Scientist: The target is the Phage-Barnase-EndoU-ColicinE5/D-RelE like nuclease 4 domain-containing protein from Selenomonas.

Target sequence: MAKYTKEDAVNILHKSAEKYNEKLSQKKFMLIYQDNLTGTVKSSVVTFKPLNFKHLTGIQSEIKPAQFFKACLKKRLSTRDFNFDRQGHAQRKLEVLPLMPEVFYNRCWLGPSINNDIYINADYYIGDTRCVLSIGIRTSSFTDVPVTLKKQSIREVVTKECKVYAIASMPLGDKEAPWSLTYCEKGFDPEKWIKL

Starting minibinder sequence: QDEREAYRRTLRSLVRRAQRVIRRASSAGAIRQFAKLIDDILEVAEKMGDERLEELAEDLEDAFYDAADRGSTDFDKVERDLDRLFRAL

Colleague: All structures and effects on binding here are computed, not measured.

Scientist: The first candidate puts asparagine in place of the binder's Asp40, which hydrogen-bonds to target Ser141 and rests against Phe142. What happens?

Colleague: Predicted binding is much weaker, so Asp40 stays. There is no reliable modelled pose to inspect, but the two side chains are similar in size, suggesting that aspartate's charge or hydrogen-bond acceptors matter.

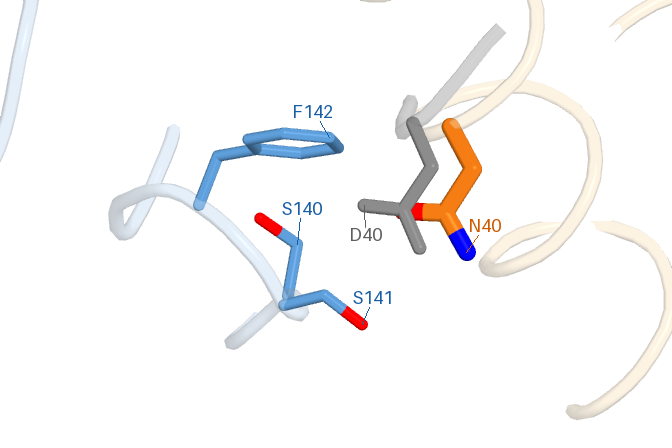
Asparagine (orange) in place of binder Asp40 (gray), with target Ser140, Ser141 and Phe142 in blue. Here and below, any dashes link polar atoms that lie close in one sampled model; the text follows the consensus of the predictions, so the two can differ.

Scientist: What about leucine in place of Ala68, which lies against target Tyr119 and Ile120?

Colleague: That candidate is far less likely to bind, by the model, and is dropped. Its placement is uncertain; perhaps leucine is too bulky beside that target loop.

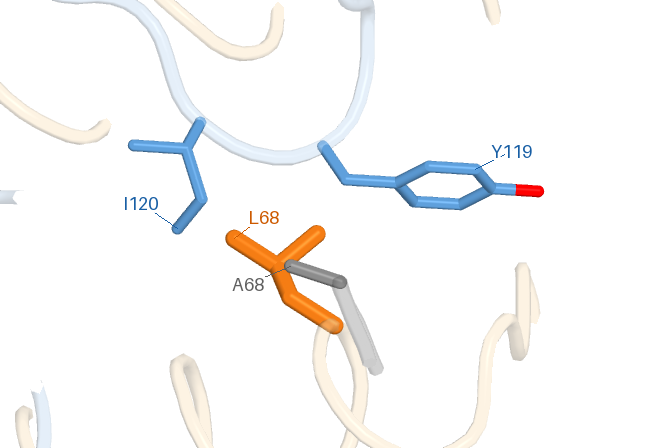
Leucine in place of binder Ala68, with target Tyr119 and Ile120.

Scientist: And glutamine in place of Asp69, which has no lasting contact with the target?

Colleague: The predicted effect is positive, making this the best design so far. Gln69 only grazes target Gly58, Gln60 and Ile120, while binder Asp39 gains contact with target Val145. Those changes don't clearly explain the gain.

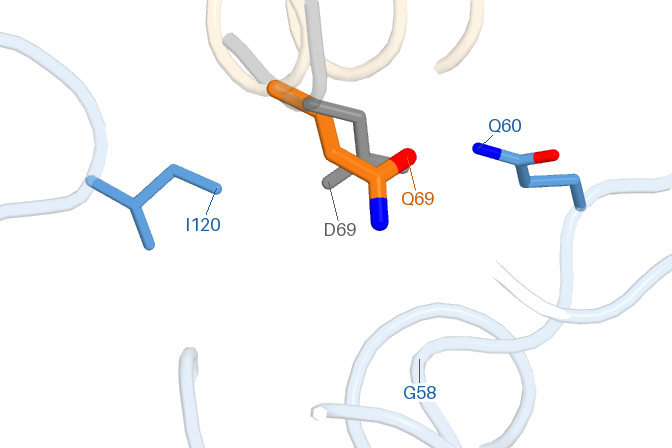
Glutamine in place of binder Asp69, with target Gly58, Gln60 and Ile120.

Scientist: Building on that, take alanine in place of Glu58 and asparagine in place of Gly71. Glu58 touches target Pro65 and hydrogen-bonds to the Ala66 backbone; Gly71's backbone bonds to target Tyr119.

Colleague: The pair is computed to be unfavorable and isn't kept. Ala58 makes no lasting contact, and Asn71 touches Tyr119 without the hydrogen bond. Either loss could be responsible.

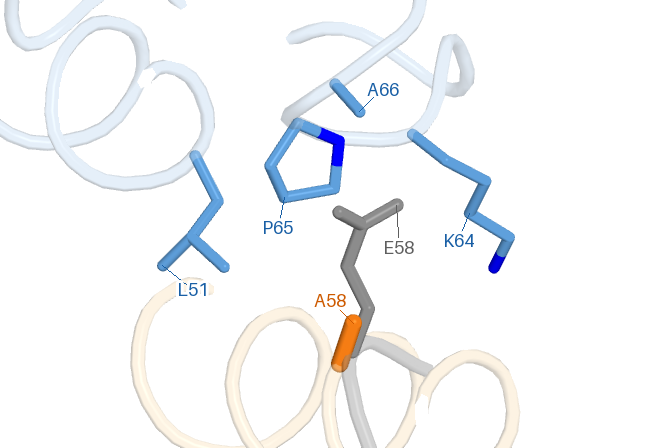
Alanine in place of binder Glu58, with target Leu51, Lys64, Pro65 and Ala66.

Scientist: What about tryptophan in place of that same Glu58, with glutamate in place of Asp59, which forms a salt bridge with target Lys64?

Colleague: They are predicted to destabilize the complex greatly, so both are discarded. Glu59 keeps the bridge and Trp58 meets target Leu51 and Val145, but the binder shifts, losing contacts with target Ile118 and Asp123. The large ring may force that move, though its effect isn't isolated.

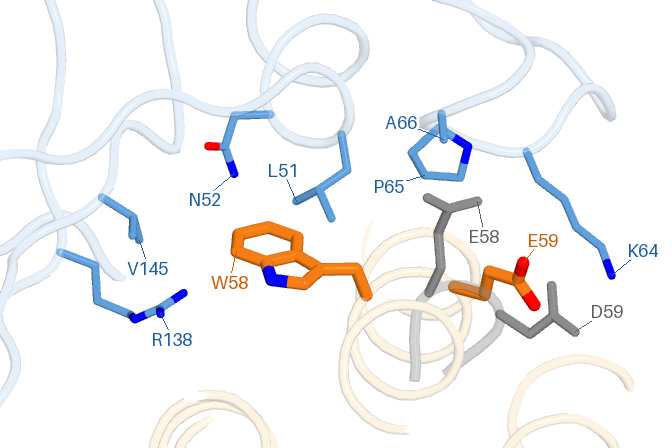
Tryptophan and glutamate in place of binder Glu58 and Asp59, with target Leu51, Lys64, Pro65 and Val145.

Scientist: Next, glutamine in place of Asp40 and glutamate in place of Val44. Asp40 now hydrogen-bonds to target Ser140 and Ser141, and both binder residues touch target Phe142.

Colleague: Predicted binding is weaker, and neither is retained. Gln40 bonds only to Ser141, and both positions lose Phe142. This again suggests a preference for aspartate, although replacing valine with a charge beside an aromatic ring could also hurt.

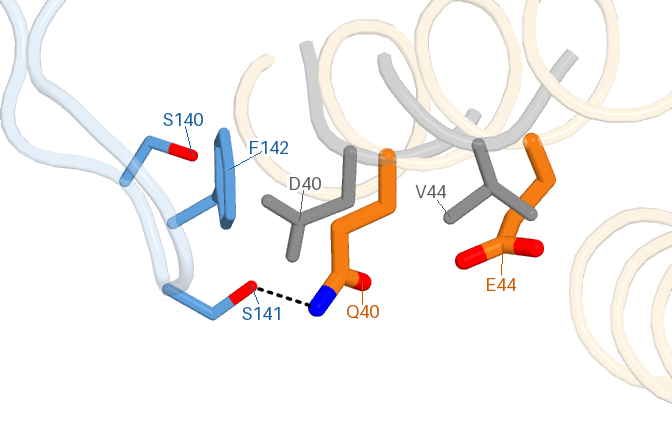
Glutamine and glutamate in place of binder Asp40 and Val44, with target Ser140, Ser141 and Phe142.

Scientist: How about leucine in place of Tyr65 and arginine in place of Gln69? Tyr65 contacts target His55 and Ile120 and bonds to the His55 backbone; Gln69 has only its glancing contacts.

Colleague: The predicted effect is strongly negative, so both are dropped. No dependable pose emerges, leaving the cause unresolved.

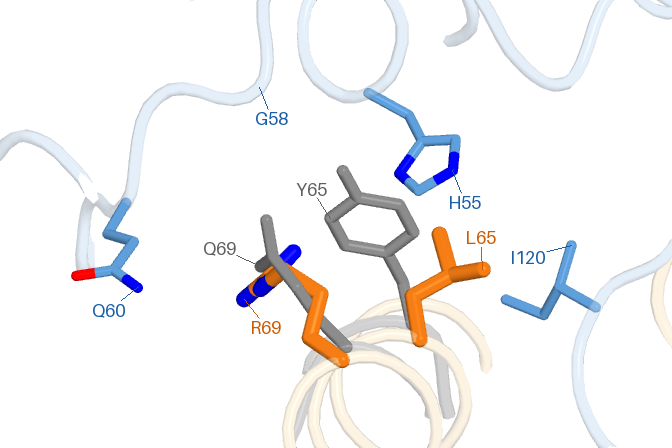
Leucine and arginine in place of binder Tyr65 and Gln69, with target His55, Gly58, Gln60 and Ile120.

Scientist: And tyrosine in place of Glu61, which hydrogen-bonds to target His55?

Colleague: Predicted binding is much stronger, and this becomes the best design so far. Tyr61 nestles against target Leu51, His55 and Pro65 and hydrogen-bonds to Asn52. Its ring probably covers this largely nonpolar patch better than a charged glutamate can.

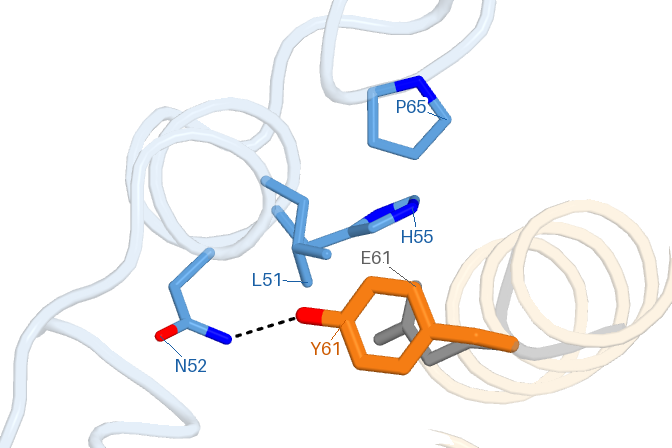
Tyrosine in place of binder Glu61, with target Leu51, Asn52, His55 and Pro65.

Scientist: What does methionine do in place of Leu42, which touches target Leu51?

Colleague: The predicted effect is neutral, so leucine stays. Methionine touches Leu51 too, apparently filling the same hydrophobic role.

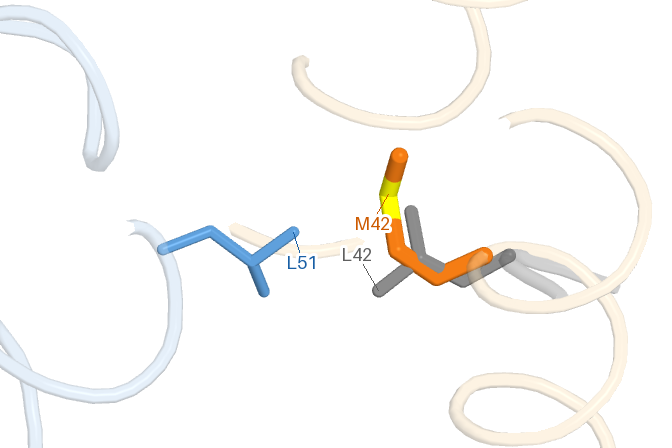
Methionine in place of binder Leu42, with target Leu51.

Scientist: Then consider tyrosine in place of Leu42, with glutamate in place of Asp62. That aspartate bridges to target Lys54, hydrogen-bonds to His55 and touches Pro65.

Colleague: This candidate is less likely to bind, by the model, and is set aside. Tyr42 contacts target Lys49 and Leu51; Glu62 keeps the bridge but loses the His55 bond. Either larger side chain might fit less well.

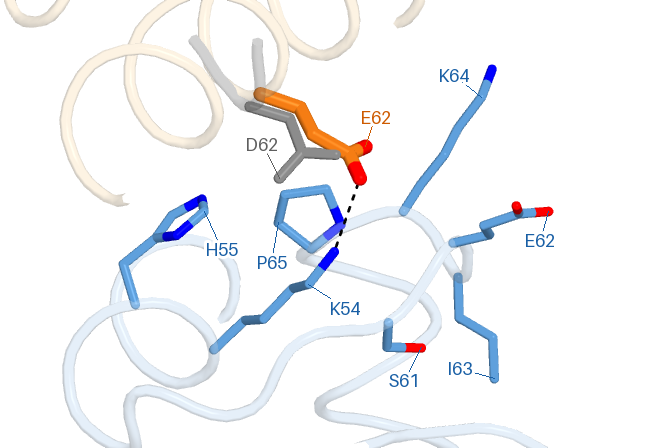
Glutamate in place of binder Asp62, with target Lys54, His55, Lys64 and Pro65.

Scientist: Now methionine in place of Tyr65 and arginine in place of Gly71. Tyr65 currently touches target His55 and Val147 and hydrogen-bonds to Arg138; Gly71 still bonds to target Tyr119.

Colleague: Together they are predicted to stabilize the complex, and both join the best design so far. Met65 keeps the His55 and Val147 contacts. Arg71 forms a salt bridge with target Asp117 and lies along Tyr119 and Ile120. Methionine's flexibility or arginine's reach could help, but this candidate can't separate them.

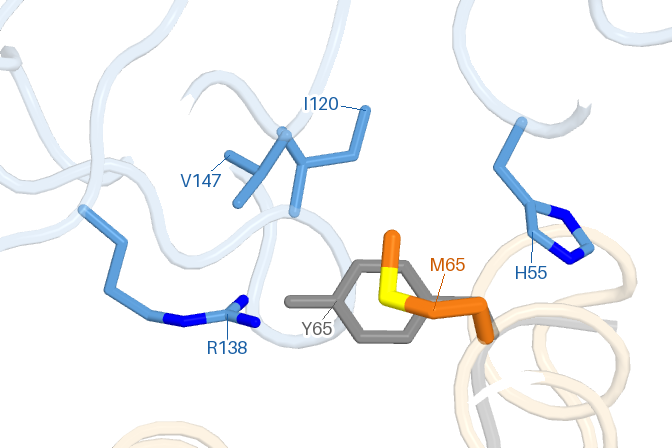
Methionine in place of binder Tyr65, with target His55, Ile120, Arg138 and Val147.

Scientist: What about valine in place of Ile31 and alanine in place of Arg32? Ile31 brushes target Ile118 and Asn121. Arg32 touches Asn121, hydrogen-bonds to target Asn115 and bridges to Asp123.

Colleague: Predicted binding is about the same, so neither is adopted. Val31 remains a light contact, and Ala32 keeps only Asn121. Arginine's polar bonds seem dispensable.

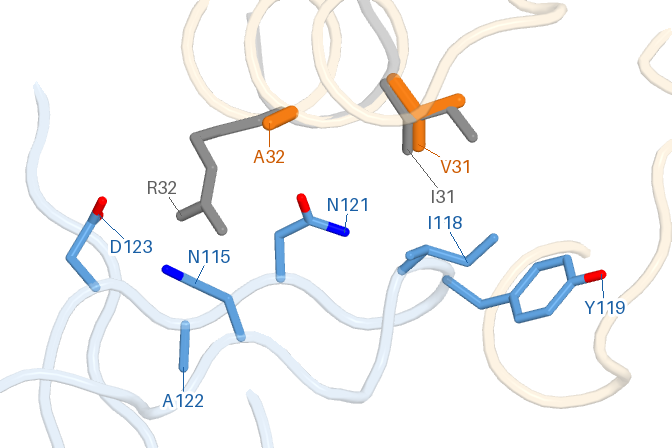
Valine and alanine in place of binder Ile31 and Arg32, with target Asn115, Ile118, Asn121 and Asp123.

Scientist: And arginine in place of Lys47, which just reaches target Phe142?

Colleague: It is computed to be neutral, and lysine stays. Arginine lies more fully against Phe142, but that contact apparently adds little.

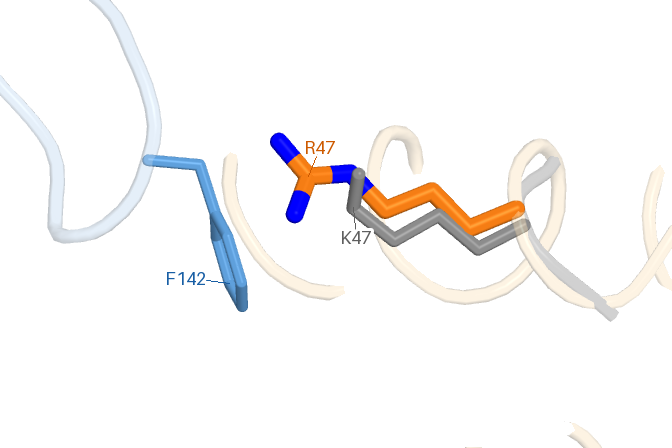
Arginine in place of binder Lys47, with target Phe142.

Scientist: Suppose both lightly contacting positions change together: valine in place of Ile31 and arginine in place of Lys47?

Colleague: The candidate is about as likely to bind, by the model, and isn't carried forward. Val31 skims target Ile118, Tyr119 and Asn121, and Arg47 meets target Phe142. Both substitutions preserve the side chain's character, which may explain the tolerance.

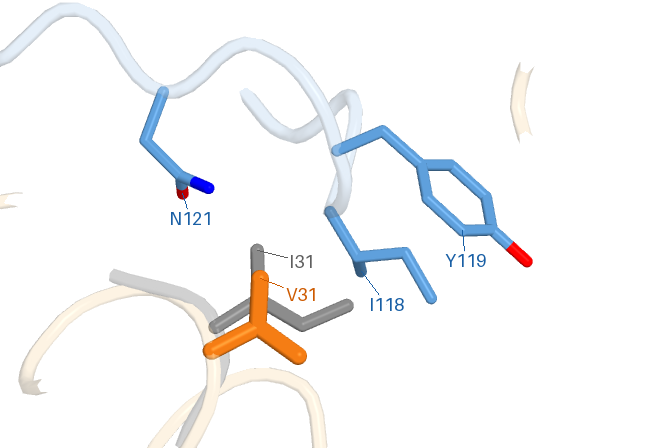
Valine in place of binder Ile31, with target Ile118, Tyr119 and Asn121.

Scientist: What about serine in place of Arg71, which contacts target Asp117, Tyr119 and Ile120?

Colleague: Predicted binding hardly changes, and arginine stays. Serine keeps only Tyr119, so the Asp117 salt bridge looks unnecessary. The earlier gain may therefore come from binder Met65, or from replacing the glycine.

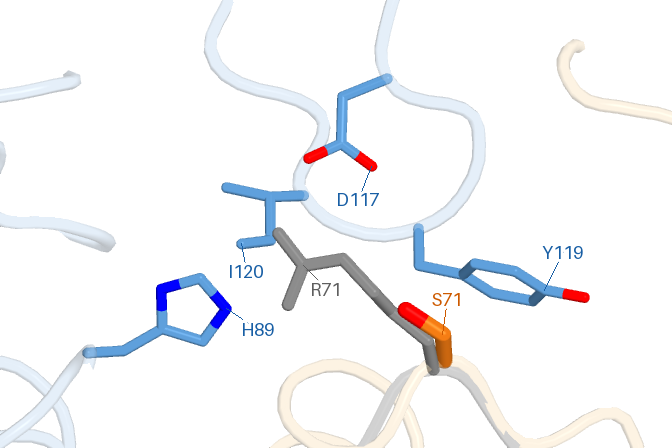
Serine in place of binder Arg71, with target His89, Asp117, Tyr119 and Ile120.

Scientist: And alanine in place of Arg32 alone, given that arginine's links to target Asn115, Asn121 and Asp123?

Colleague: The predicted effect is neutral, leaving the design as it is. Alanine again touches only Asn121. Perhaps arginine's polar bonds barely repay the cost of shedding water.

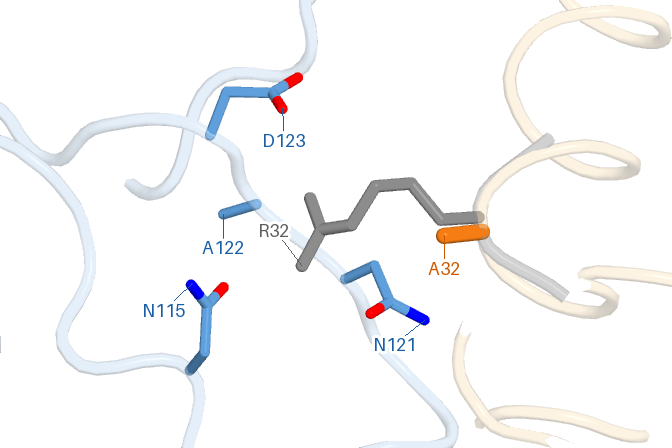
Alanine in place of binder Arg32, with target Asn115, Asn121, Ala122 and Asp123.

Scientist: What happens with glycine in place of Ala35, which sits against target Arg138?

Colleague: Computed stability of the complex is essentially unchanged, so alanine remains. Glycine's backbone hydrogen-bonds to Arg138, possibly offsetting the lost methyl contact.

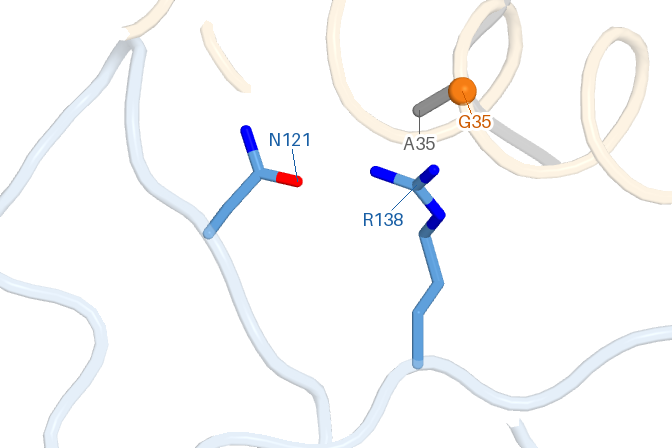
Glycine in place of binder Ala35, with target Asn121 and Arg138.

Scientist: Which design is best overall?

Colleague: It has tyrosine in place of Glu61, methionine in place of Tyr65, glutamine in place of Asp69 and arginine in place of Gly71. Its interface is confidently modelled, and predicted binding is much stronger than at the start.

Final sequence: QDEREAYRRTLRSLVRRAQRVIRRASSAGAIRQFAKLIDDILEVAEKMGDERLEELAEDLYDAFMDAAQRRSTDFDKVERDLDRLFRAL

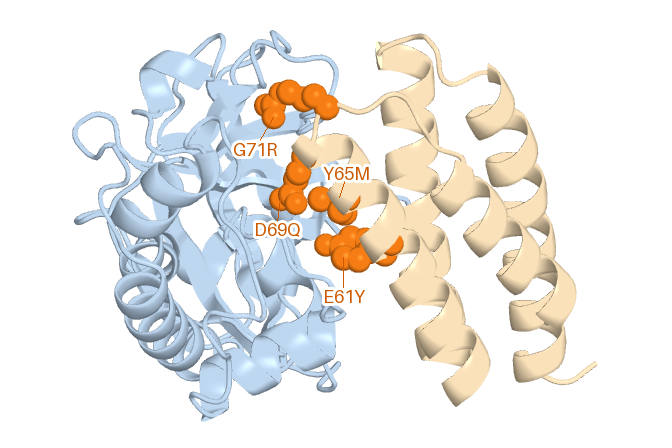
The final complex, with the target pale blue, the binder pale orange and substituted side chains as orange spheres.

Scientist: So what does this target want from a binder?

Colleague: Most clearly, the predictions favor tyrosine at binder position 61, covering target Leu51, His55 and Pro65. On the same helix, the favored design has flexible Met65 against target His55 and Val147, neutral Gln69 now hydrogen-bonding to His55, Asp62 pairing with target Lys54, and Glu58 bonding to the backbone of target Ala66.

On the binder's second helix, they favor Asp40 beside target Ser140 and Ser141, with leucine or methionine at 42 and nonpolar Val44. Binder Lys36, Asp39, Glu43 and Glu46 meet opposite charges on the target, though none was varied. Binder positions 31, 32, 35, 47 and 71 tolerate some change.

The predictions argue against asparagine at 40 and leucine at 68. Less certainly, because these substitutions came in pairs, they also disfavor replacing Glu58, lengthening Asp62, placing tyrosine at 42 or glutamate at 44, and combining Leu65 with Arg69.